Engineer: The site's standout residue is a target arginine that pairs with a binder aspartate and lies against a binder tryptophan. The target is an RCK C-terminal domain-containing protein from Actinomycetes, possibly just one domain of it.

Target sequence: MRVRVEQTPLPGIGVRHDLVTSSGRTVGVVSHRNGRRDLVLYDVDDPDASLASIPLTDDEAEALADVLGASLMLGQLAGLRQQAAGLLTEQVALPAGSPFVGRRLGDTRARSRTGASIVAVLRDREVIASPEPSFRFETNDVVVAVGTRQGLDGVTAILAGDDG

Starting minibinder: SLAEYLSPEEREELRILTAIVIAMGRRFAAAIANGIDIEAFSKANPDYPWRVRVALSLTVQVLELIHLYIQRRRRARRQ

How do they meet?

Analyst: All the structures and binding effects here are computed, and none is measured. That arginine is R111, met by the binder's D47 and W50 on helix 3. Further along that helix, V54 and L58 cover the target's V146. On helix 1, the binder's I16, A19 and I20 rest against a hydrophobic strand surface formed by the target's V119, A120, L122 and V127.

Engineer: What does R15K+Q61L do, on helices 1 and 3?

Analyst: It ranks far worse, with no reliable pose. The binder's R15 had hydrogen-bonded to the backbone of target R125, and Q61 to target T89. Lysine has less reach and leucine's side chain cannot hydrogen-bond, so either mutation could be responsible.

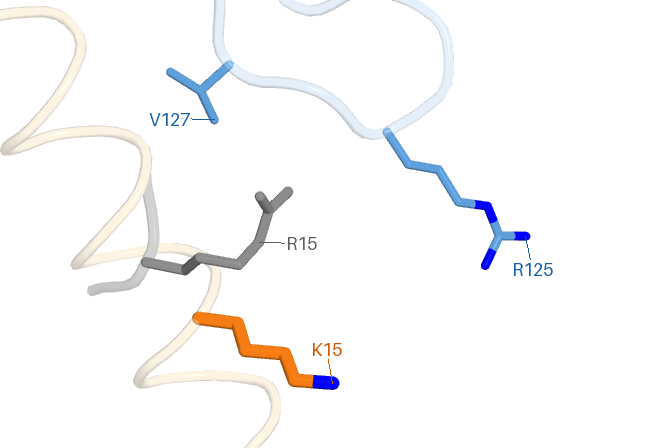
R15K is overlaid on the earlier pose near target R125 and V127, with the old side chain gray, the new one orange and target residues blue. These views use one predicted model apiece and draw its polar contacts as dashes; the description keeps to bonds found in a majority of the models.

Engineer: And I16L, on helix 1?

Analyst: Predicted binding is weaker. Isoleucine touches the target's L122 and V127, whereas leucine keeps V127 but trades L122 for V144. The two are the same size, so branching probably matters here.

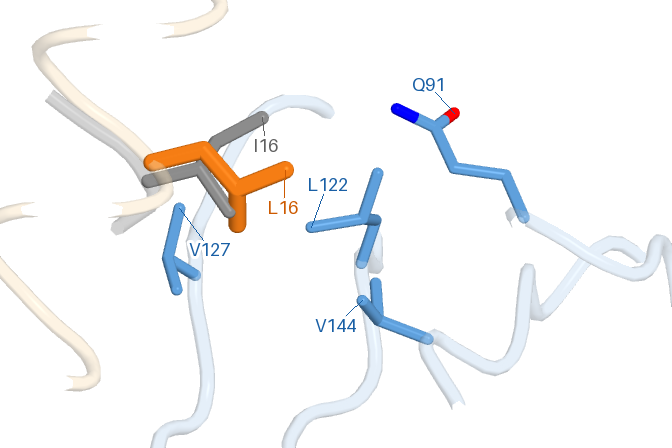
I16L is shown with target Q91, L122, V127 and V144.

Engineer: How about L58F+R74H, both on helix 3?

Analyst: This mutant ranks worse. Phenylalanine keeps target V146 and adds T89 and V119, and the binder's M24 also reaches V119. However, the binder's R27 loses its hydrogen bond and packing with target S130 and its salt bridge to E132. Neither residue at 74 has a steady contact. The ring may nudge helix 1 aside, though the pair doesn't isolate that.

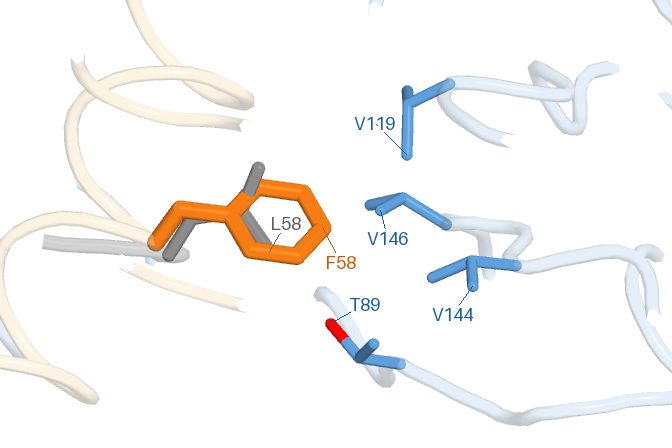
L58F is shown with target T89, V119, V144 and V146.

Engineer: What happens with I20L, on helix 1?

Analyst: Predicted binding is far weaker, and no dependable pose emerges. Isoleucine had fitted against the target's V119 and A120. Leucine branches farther from the backbone, which may not suit that surface.

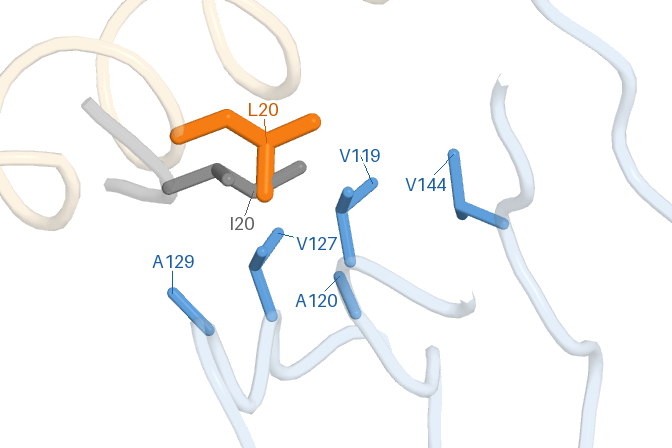
I20L is shown with target V119, A120, V127, A129 and V144.

Engineer: And I20V+E64I?

Analyst: The ranking is about the same. Valine keeps target V119 and loses A120, while I64 on helix 3 reaches target L77 and R81, where glutamate had no steady partner. Valine branches close to the backbone as isoleucine does, which may be why it is tolerated, though I64 could be offsetting a loss. The starting sequence remains the working design.

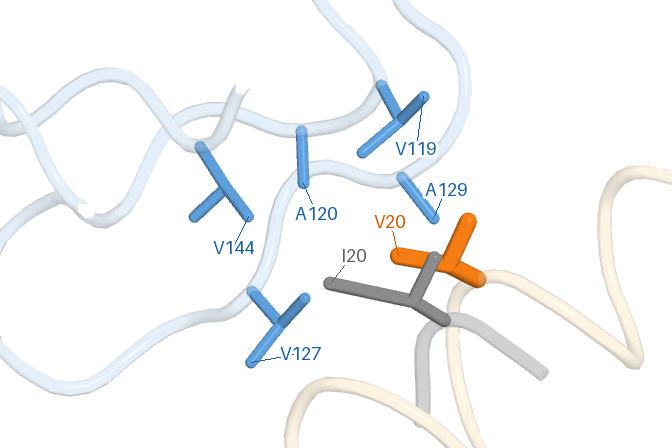
I20V is shown with target V119, A120, V127, A129 and V144.

Engineer: What about V54W, on helix 3?

Analyst: It ranks far worse, and the complex has no trustworthy pose. Valine sits against target V146, where there is probably too little room for tryptophan's double ring.

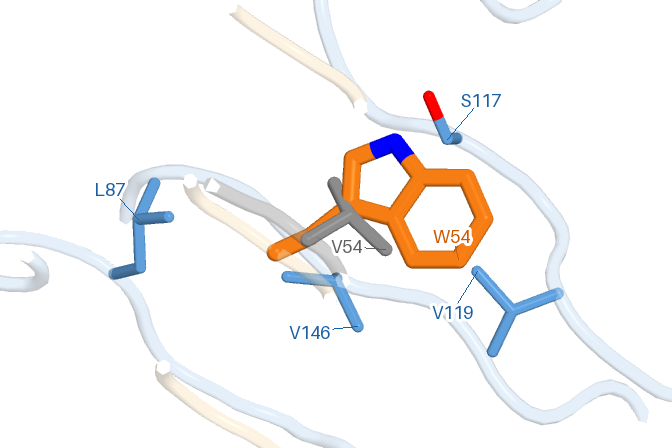
V54W is shown with target L87, S117, V119 and V146.

Engineer: And L63V, on the same helix?

Analyst: Predicted binding is essentially unchanged. Leucine has no steady target contact and valine only grazes target L77, suggesting a peripheral position. The binder's R27 stops packing against target S130, at no evident cost.

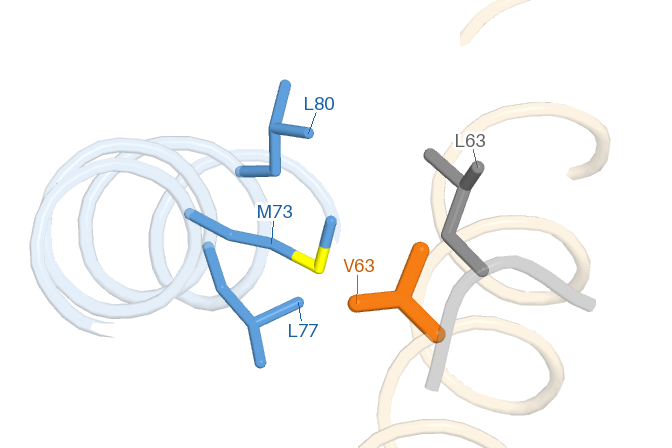
L63V is shown with target M73, L77 and L80.

Engineer: How does R27E+L58D fare?

Analyst: Far worse in the ranking, without a reliable pose. Glutamate at 27 would face target E132 with a like charge in place of a salt bridge. Aspartate at 58 would press a charge against hydrophobic target V146. Either could be enough.

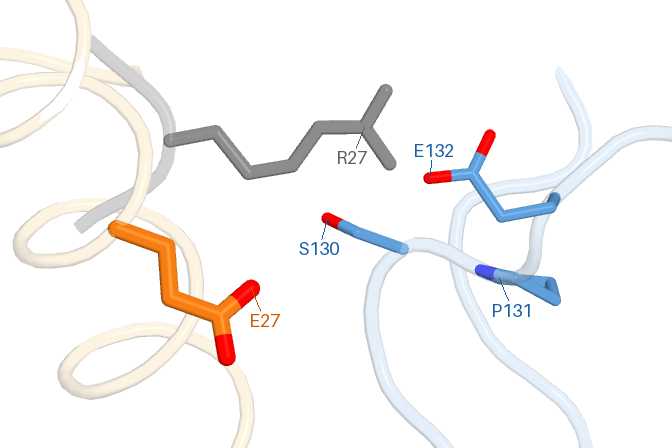
R27E is overlaid on the earlier pose beside target S130, P131 and E132.

Engineer: What does A23H+L58F give?

Analyst: Much weaker predicted binding, and no dependable pose. The binder's A23, on helix 1, had just brushed target A129 and S130, and L58 had covered V146. The earlier mutant with L58F kept a pose, so crowding by histidine is a suspect, though unproven.

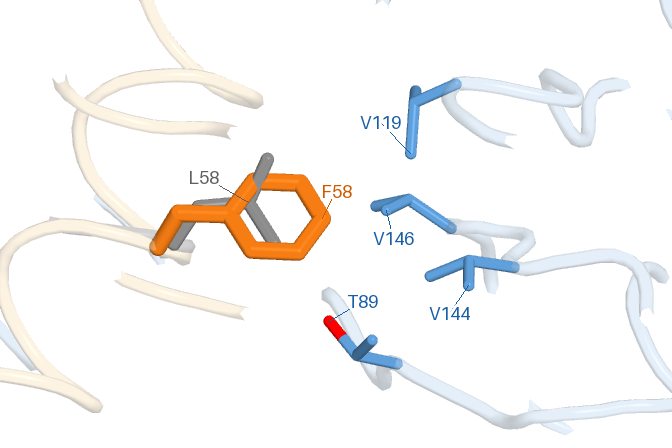
L58F is shown with target T89, V119, V144 and V146.

Engineer: And A23L alone?

Analyst: That ranks far worse too, again with no credible pose. Alanine's light contact with target A129 and S130 probably marks a narrow gap that neither leucine nor histidine fits.

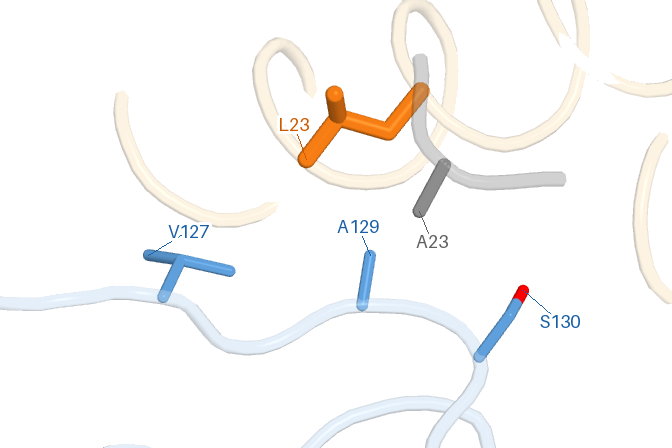
A23L is shown with target V127, A129 and S130.

Engineer: What about T18S+P49H, on helices 1 and 3?

Analyst: Predicted binding is stronger, and this becomes the working design. Neither position contacts the target steadily, before or after, although the binder's I20 now reaches target V144. An indirect effect on helix shape is possible, but the contacts don't show which mutation helps.

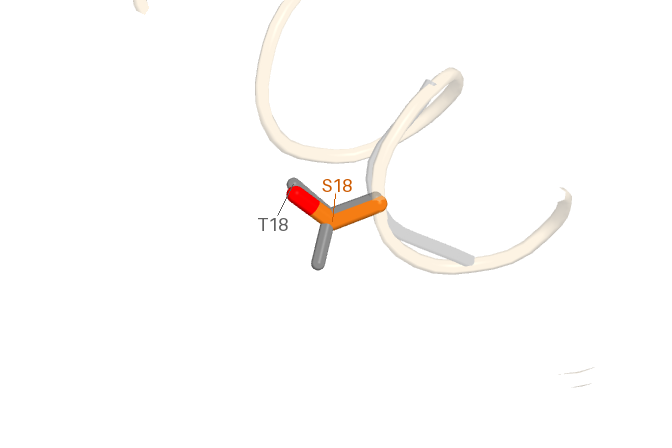
T18S is shown, with no target residue close enough to draw.

Engineer: And R78M, at the end of helix 3?

Analyst: It ranks level with the working design and isn't kept. Arginine touches target A63 and methionine has no steady contact, so that interaction seems dispensable despite the acidic residues nearby.

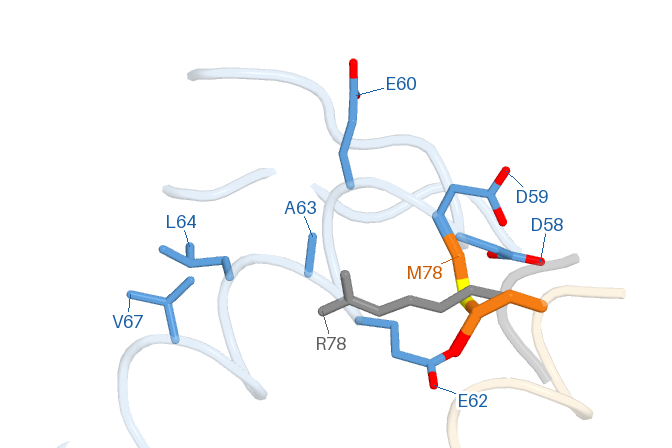
R78M is shown with target D58, D59, E60, E62, A63, L64 and V67.

Engineer: What does I16A+I20E do?

Analyst: Predicted binding is far weaker, with no reliable pose. The binder's I16 had covered target L122 and V127, and I20 had covered V119, A120 and V144. Alanine removes hydrophobic bulk and glutamate brings charge to a nonpolar patch, but their effects can't be separated.

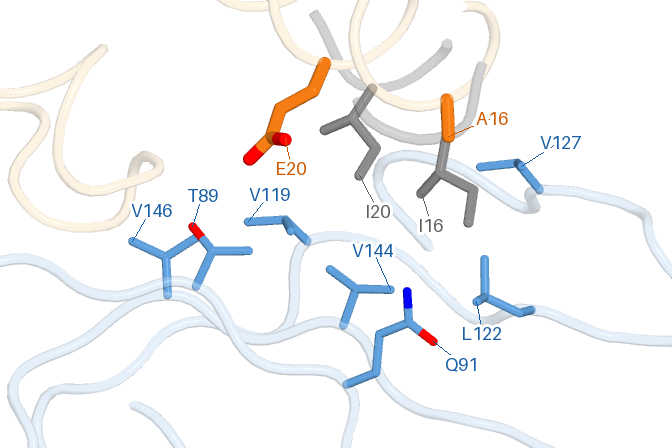
I20E and I16A are overlaid on the earlier pose with target T89, Q91, V119, L122, V127, V144 and V146.

Engineer: How about A55Y+I70E, both on helix 3?

Analyst: This mutant ranks better, and both mutations join the working design. Neither position has a steady target contact before or after, so the contacts leave the gain unexplained.

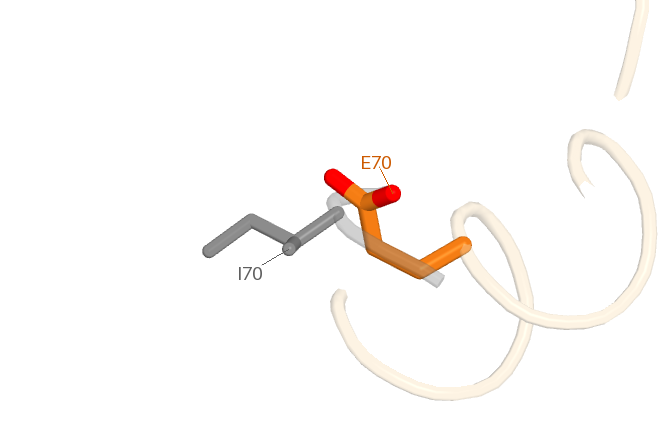
I70E is shown, with no target residue near enough to draw.

Engineer: And A23S?

Analyst: Predicted binding is stronger, and the mutation is kept. Where alanine only skimmed target A129 and S130, serine hydrogen-bonds to S130. It seems small enough for the gap while supplying a hydroxyl. The pose also shifts, so that bond may not account for the whole gain.

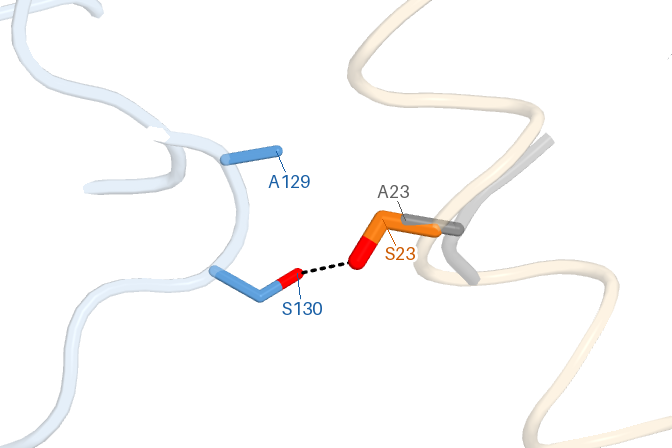
A23S is shown beside target A129 and S130, with the old binder overlaid on the new pose.

Engineer: Which design comes out best overall?

Analyst: The one carrying T18S+A23S+P49H+A55Y+I70E, which ranks far better than the start.

Final sequence: SLAEYLSPEEREELRILSAIVISMGRRFAAAIANGIDIEAFSKANPDYHWRVRVYLSLTVQVLELIHLYEQRRRRARRQ

Its interface is confidently predicted and extends along the target's helices. In this pose, the binder's H49 hydrogen-bonds to target Q83, Y55 hydrogen-bonds to the backbone of V67 and rests against A70 and L74, and R26 forms a salt bridge with D66. The binder's F28, I32 and I38 cover the target's M73, L74 and L77 between them. The opening salt bridge from D47 to target R111 is gone, but W50 still lies against that arginine.

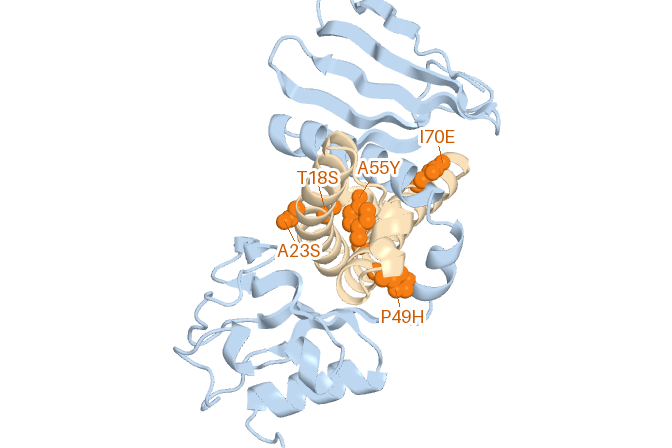
The final complex has the target in pale blue and the binder in pale orange, with side chains that differ from the start as orange spheres.

Engineer: So what does this target want from a binder?

Analyst: The predictions favor closely fitted hydrophobic side chains over its strands: isoleucine at binder positions 16 and 20, valine at 54 and leucine at 58. At 23 they favor a small residue, with serine best among those tried.

The best design also keeps the binder's R15, R27 and Q61 as polar partners for the target's R125 backbone, E132 and T89, though these are only ever changed in pairs with other mutations. The binder's W50, never varied, hydrogen-bonds to target S117. Positions 49 and 55 meet the target's helices, but their separate contributions are unknown.

The predictions argue against leucine at 16 or 20 and bulk at 23 or 54. Less certainly, they also disfavor phenylalanine at 58 and acidic residues at 20, 27 or 58.